Improving a minibinder against a DUF2642 domain-containing protein

The starting design is an 83-residue minibinder modelled against a DUF2642 domain-containing protein from a Verrucomicrobiota bacterium.

Target sequence: MRGYKRFAINALIWCVRLDLNQHACSMIEDIKRLVKSNPFKSFSIHLASGEVVVTSADTISISPKGDRINVFTSDGNFHLINAVQITELEVA

Starting design: DEEEEEEREREMRRKLKQLRKLFKKFGFNVEIIVESRTTVIIKISKSAMRRLMKSKAFAHILPFMTKLVSKFMISINIVGVPD

Backbone model:
Amino acid sequence: MRGYKRFAINALIWCVRLDLNQHACSMIEDIKRLVKSNPFKSFSIHLASGEVVVTSADTISISPKGDRINVFTSDGNFHLINAVQITELEVA
Amino acid sequence: DEEEEEEREREMRRKLKQLRKLFKKFGFNVEIIVESRTTVIIKISKSAMRRLMKSKAFAHILPFMTKLVSKFMISINIVGVPD
């Protein structure tokens, strides 16, 4: 049944999207806790493209909507990260 | 589907060309690479990177990049490369 198979695929896509939003929100809340930690502990944001290392609370900011993260890294680069793309956080 | 993904890719590349022009408007030559479906790399010289981050130009460029990140569900990395 092609119509049923397409409908089931669309429902699966919607369920995956909801999971991604919940995952992204959880990652953002974890990042907020790490940024506020005292003493600050360096952590890594893992993406499919590689890792982004956060070495100071002053180098990272979270958008007001909580869906994007800006990071200035110690190598002088800039990363504008969509929170849905974060696969893992690793604390050093 | 494949047709929708092709349309998304074309629109994204048009917007990336606009982004390159915006960099150029402020005096920055950049190379923009679509590394994957989720990742865009902007290559700029290390000296130009330092100028960009200290300039008022970044205040105009960042909102444009932010819209692309949201619309296309991508991340954008600006990488300083040796000349």
């Amino acid at each position: 049944m092609r119509g049923y198979k397409r409908f089931a695929i669309n429902a699966l896509i919607w369920c995956v999207r909801l999971d991604l939003n919940q995952h992204a929100c959880s990652m953002i809340e974890d990042i907020k806790r790490l940024v506020k930690s005292n003493p600050f502990k360096s952590f890594s944001i893992h993406l499919a493209s590689g890792e982004v290392v956060v070495t100071s609370a002053d180098t990272i900011s979270i958008s007001p909507k909580g869906d994007r993260i800006n990071v200035f890294t110690s190598d002088g680069n800039f990363h504008l990260i969509n929170a849905v793309q974060i696969t893992e956080l690793e604390v050093a | 589907d494949e047709e929708e993904e092709e349309e998304r890719e074309r629109e994204m590349r048009r917007k990336l060309k606009q982004l390159r022009k915006l960099f150029k408007k402020f005096g920055f030559n950049v190379e923009i690479i679509v590394e994957s479906r989720t990742t865009v790399i902007i290559k700029i010289s290390k000296s130009a990177m330092r100028r960009l981050m200290k300039s008022k130009a970044f205040a105009h460029i960042l909102p444009f990049m932010t819209k692309l990140v949201s619309k296309f569900m991508i991340s954008i990395n600006i990488v300083g490369v040796p000349d």

The binder's third strand runs alongside a target strand, with binder I76 and I78 forming backbone hydrogen bonds to target L80 and F78. Two binder helices cover the neighboring side chains: M53 on the second helix and F58 and L62 on the third gather around target F78, while binder T66, V69 and S70 meet target R68. Binder M73, in a loop, reaches target V84 and Q85.

All structures and binding effects described here are computed, and would need to be confirmed by experiment. Each design is made from the working design, meaning the best so far, and compared with it.

1. Scoring F58→Y against the target places its predicted binding far below the working design's. The original phenylalanine, on the third helix, rests against target F78. With tyrosine, the binder cannot be placed reliably, so there are no new contacts to inspect. One possibility is that the added hydroxyl fits poorly in this nonpolar cluster. F58 stays.

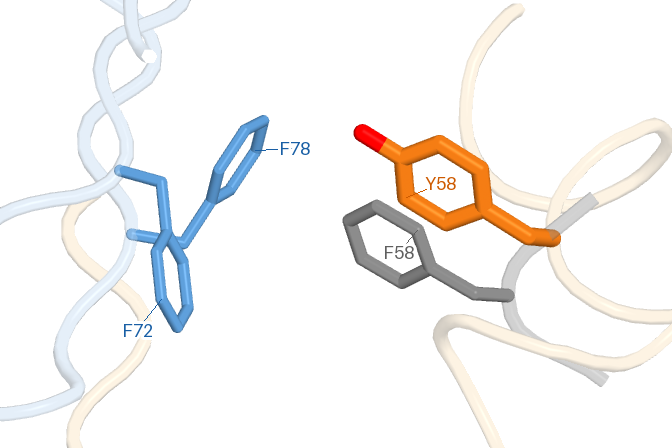
F58→Y beside target F72 and F78, with the old side chain in gray, the new one in orange and target residues in blue. Each close-up shows one of several predicted models, with close polar atoms joined by dashes; some don't hold up in repeat predictions, and the text doesn't count them.

2. According to the structural model, I76→M leaves binding about the same. Both residues make the same backbone hydrogen bond from the third strand to target L80, which may explain the tolerance, since that bond involves no side-chain atoms. Binder M65 also comes into contact with target L80, without a clear benefit. The working design keeps I76.

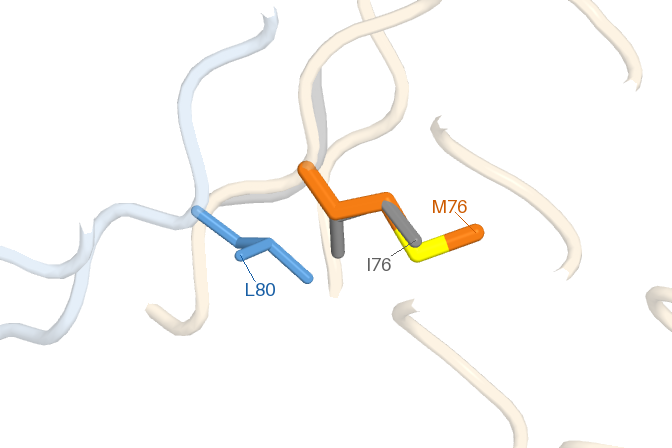
I76→M next to target L80.

3. F58→T likely disfavors complex formation by a wide margin. Threonine makes no lasting contact with the target where phenylalanine meets target F78, and binder M49 loses touch with target N77. A short, polar side chain probably cannot fill the space the ring leaves. Taken with the tyrosine result, this suggests that both size and nonpolar character matter here, and F58 is retained.

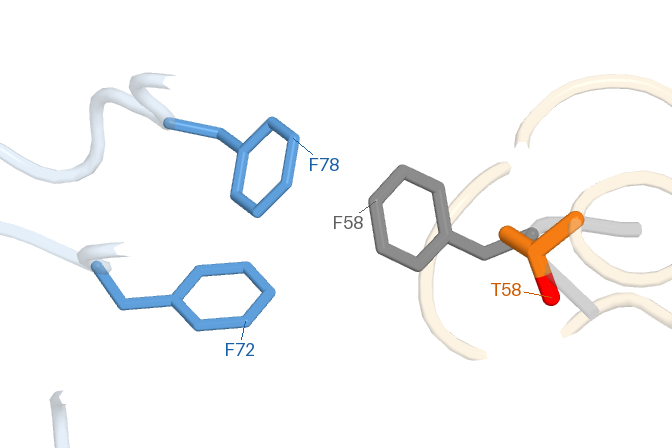
F58→T with target F72 and F78.

4. Our model estimates that S75→N boosts binding. Serine, on the third strand, forms a hydrogen bond to the backbone of target N82. Asparagine preserves that bond and also lies against target I81 and Q85. Its slightly longer side chain appears to cover more surface while keeping a polar group in the same useful place. N75 enters the working design.

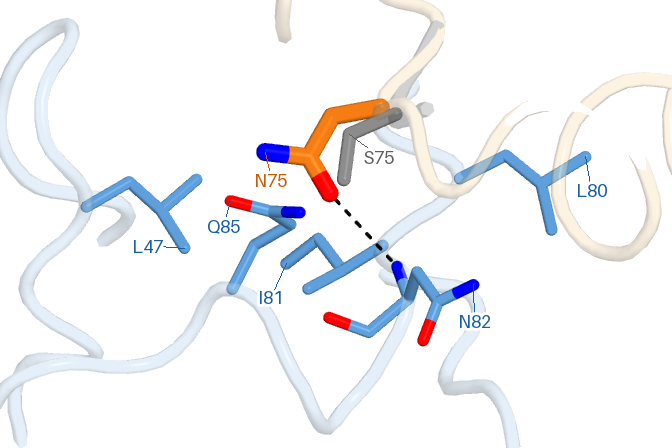
S75→N among target I81, N82 and Q85.

5. Swap in L62→V, I74→L, I76→Q and V79→Y, and the binder is predicted to end up much weaker. Beforehand, binder L62 touches target F78, loop residue I74 grazes target L80 and N82, and strand residues I76 and V79 meet target L80 and N77, respectively. Afterward, the model finds no dependable arrangement for the complex. The loss cannot be traced to any one change, and none is kept.

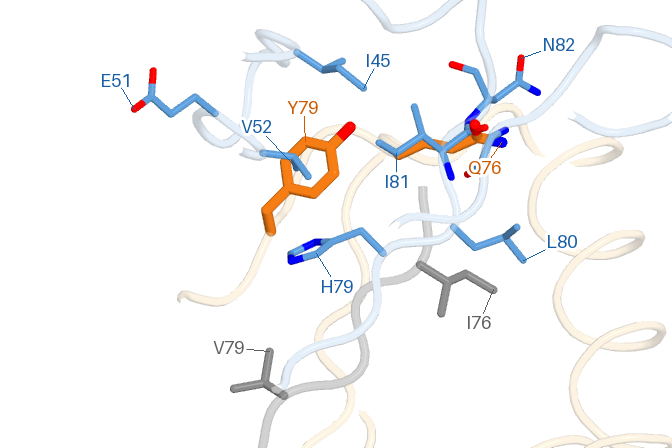
V79→Y and I76→Q, laid onto the earlier design's pose, with nearby target residues including H79, L80 and I81.

6. For binder N77→Y, the predicted call is reduced binding. This third-strand asparagine both touches target H79 and forms a hydrogen bond with it. Tyrosine still leans on that histidine but bonds to target S49 instead, while binder T39 loses its contact with S49. The larger ring seems to give up more than it gains, so the change is dropped.

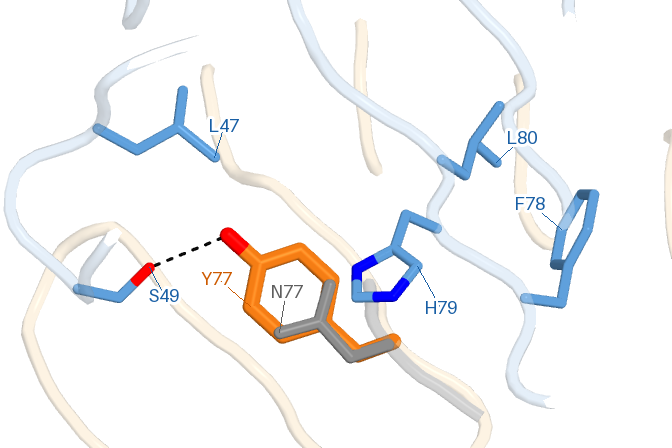
Binder N77→Y near target L47, S49 and H79.

7. When N75→A is scored, its predicted binding falls far below the working design's. Alanine still touches target I81, but loses the contact with target Q85 and the hydrogen bond to the target N82 backbone. A new backbone bond from binder I74 to that same residue does not compensate. Serine and asparagine both supply a side-chain hydrogen bond here, which suggests that it is an important anchor. N75 stays.

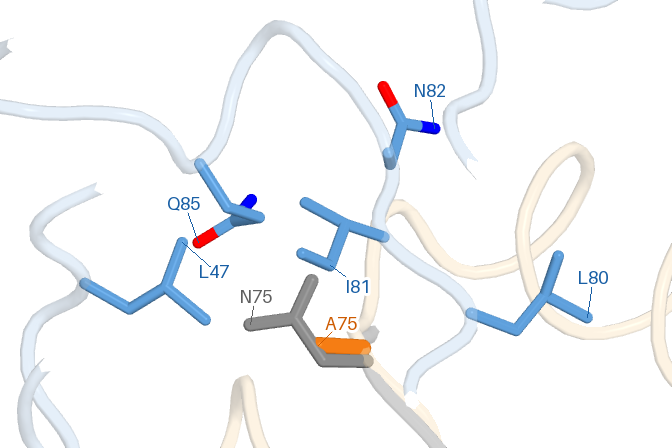
N75→A alongside target I81, N82 and Q85.

8. The structural model indicates that M49→Y decreases binding. Methionine, on the second helix, lies against target N77. Tyrosine keeps that contact, reaches target G76 and adds a hydrogen bond to the target N77 backbone. These gains do not explain the result, a reminder that extra contacts need not mean a better fit. M49 is retained.

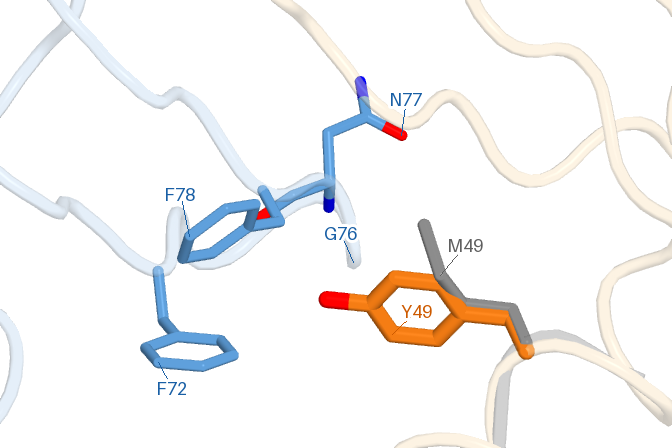
M49→Y beside target G76, N77 and F78.

9. Together, M53→R, L62→Y, V69→R and I76→V likely make complex formation much less favorable. Binder R53 keeps methionine's contact with target F72 but loses target F78. The other positions gain partners: Y62 adds target N70 and L80, R69 bonds to the target D67 backbone, and V76 nestles against target L80. Binder M65 and M73 gain contacts too. Placing a charge beside the aromatic patch may outweigh all this, although the design does not isolate that effect. All four changes are set aside.

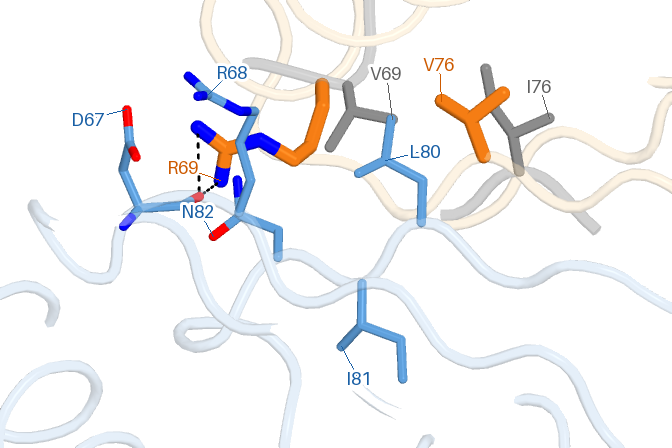
V69→R and I76→V with target D67, R68, L80 and N82.

10. By our model's estimate, T66→E strengthens binding. Threonine, on the third helix, simply touches target R68. Glutamate keeps that contact, forms a salt bridge with the arginine and also reaches target L80. It plausibly suits this spot because its negative tip complements the arginine while its carbon stem can rest on nonpolar surface. E66 joins N75 in the working design.

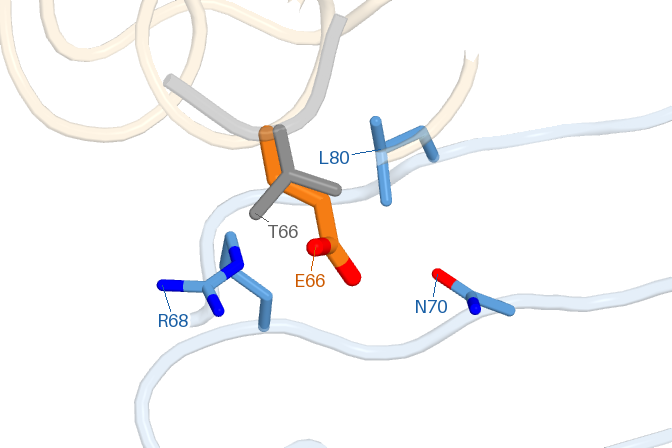
T66→E among target R68, N70 and L80.

11. Swap in G80→A, and the binder is expected to bind much like the working design. Either residue on the third strand makes a backbone hydrogen bond to target N77. There seems to be room for a methyl group, but it picks up no new contact. G80 remains.

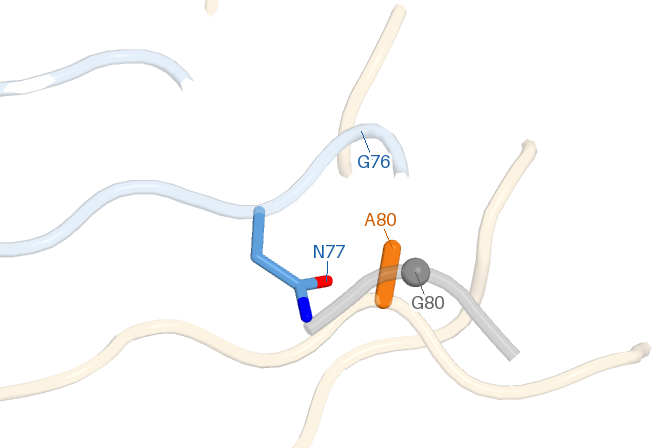
G80→A next to target G76 and N77.

12. The prediction for M49→S, L62→D, I78→H and G80→L is sharply reduced binding. In the working design, binder L62 and I78 sit against target F78, while binder M49 and G80 meet target N77. The altered binder has no trustworthy modelled position. Bringing charged and polar groups up to the target's phenylalanine is a plausible cause, but the four effects cannot be separated. None is carried forward.

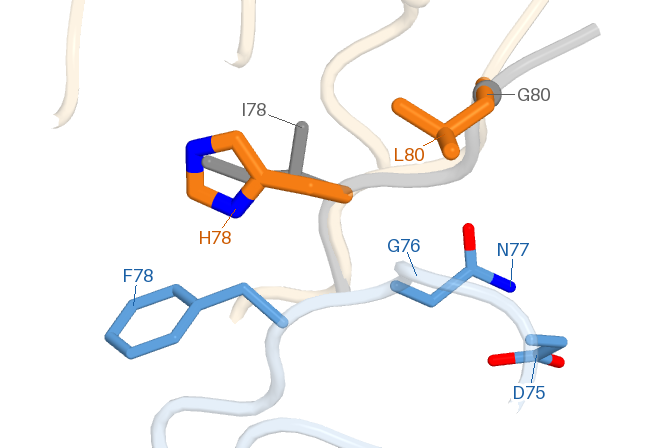
I78→H and G80→L along target D75, G76, N77 and F78.

13. Scoring E66→I, S70→D, N75→Q and I76→V puts their predicted binding below the working design's. Binder I66 still touches target R68 and L80 but cannot form the salt bridge. At binder position 70, hydrogen bonds to target D67 and R68 give way to a salt bridge with R68, close to the like charge of D67. Binder Q75 keeps target I81 but exchanges target N82 and Q85 for L47 and S49, and binder V76 preserves the strand pairing. Losing the polar links of E66 and N75 may be responsible, despite new contacts from binder M65 and I74. The working design is unchanged.

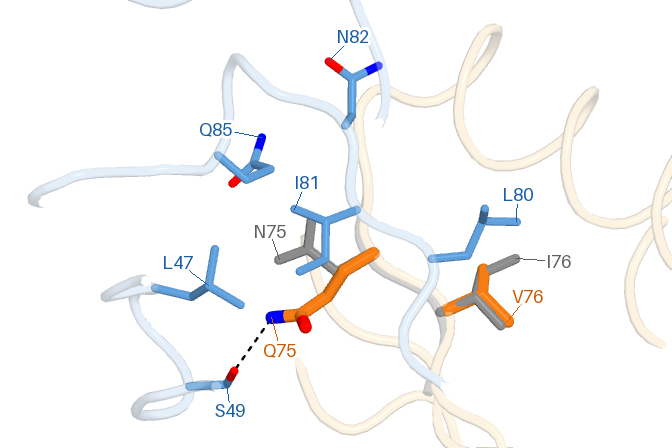
N75→Q and I76→V with target L47, S49, L80, I81 and N82.

14. In the structural model, V69→I decreases binding. Both residues, on the third helix, touch target R68, L80 and N82 and make a backbone hydrogen bond to N82. The differences lie nearby: binder L62 shifts from target F78 to L80, which binder M65 and I78 now also touch. Meanwhile, binder E66 loses target L80, and binder S70 loses its bond to target D67. The extra carbon may nudge the helix out of a snug fit, so V69 stays.

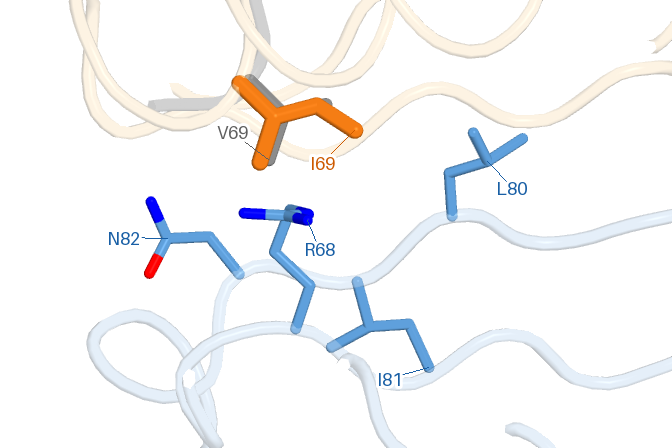
V69→I beside target R68, L80 and N82.

15. The combination of S70→D, M73→G, N77→S and V79→I likely favors complex formation. Binder D70 again trades serine's hydrogen bonds for a salt bridge to target R68, despite the nearby negative charge of target D67. In the loop, glycine sheds methionine's contacts with target L20 and V84 but keeps the backbone bond to target Q85. On the strand, binder S77 maintains the hydrogen bond to target H79, and binder I79 still touches target N77, though binder M49 no longer does. Better charge pairing or a more relaxed loop could contribute, but no single change can take the credit. All four enter the working design.

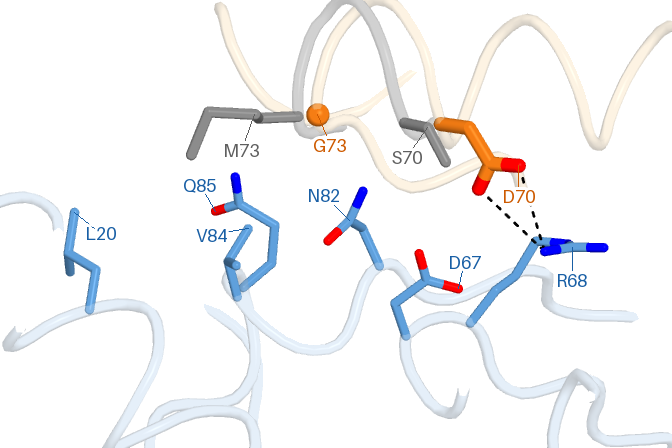
S70→D and M73→G with target L20, D67, R68, V84 and Q85.

16. Our model estimates that K46→R makes little difference to binding. Lysine, on the second helix, only brushes target D75, and arginine finds no consistent partner. Binder M49 regains its contact with target N77 without an evident benefit. The position seems too peripheral for an exchange of positive residues to matter, and K46 is kept.

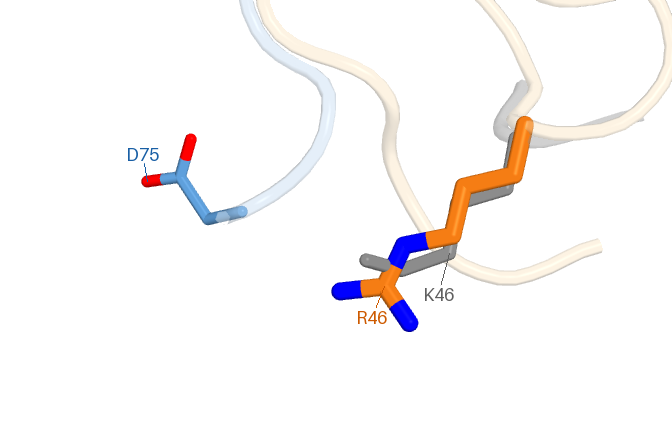
K46→R near target D75.

Design 15 is the best overall. It carries T66→E, S70→D, M73→G, S75→N, N77→S and V79→I. Its interface is modelled with confidence, and it is predicted to bind far better than the starting design.

Final design: DEEEEEEREREMRRKLKQLRKLFKKFGFNVEIIVESRTTVIIKISKSAMRRLMKSKAFAHILPFMEKLVDKFGINISIIGVPD

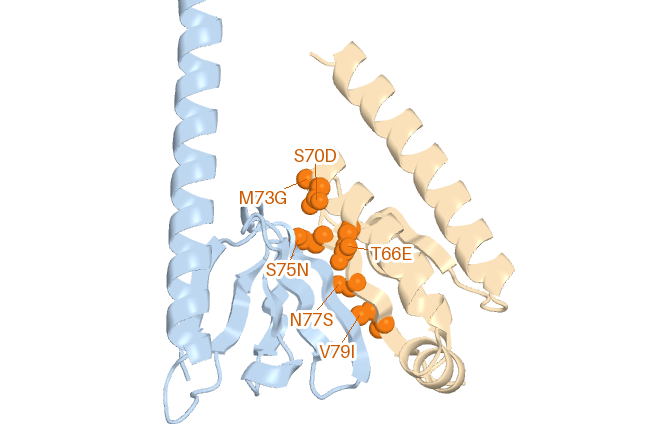
The whole final complex, with the target in pale blue, the binder in pale orange and side chains that differ from the start as orange spheres.

Against this target, the predictions favor a binder that pairs a strand with the backbone of target F78 and L80 and covers their side chains with nonpolar residues. Binder M53, F58, L62 and I78 surround target F78. The evidence is clearest for phenylalanine at 58, since the other three are changed only in groups. Where the contact runs through the backbone, modest changes such as methionine at binder 76 or alanine at binder 80 are tolerated.

Around that core, the predictions favor well-placed polar groups. Glutamate at binder 66 pairs with target R68, and asparagine at binder 75 bonds to the target N82 backbone while touching target I81 and Q85. A small polar residue at binder 77 maintains the bond to target H79. Binder D70, G73, S77 and I79 are supported as improvements only as a set.

The predictions argue against tyrosine or threonine at binder 58, alanine at 75, isoleucine at 69 and tyrosine at 49 or 77. More tentatively, they also argue against charged side chains around target F78.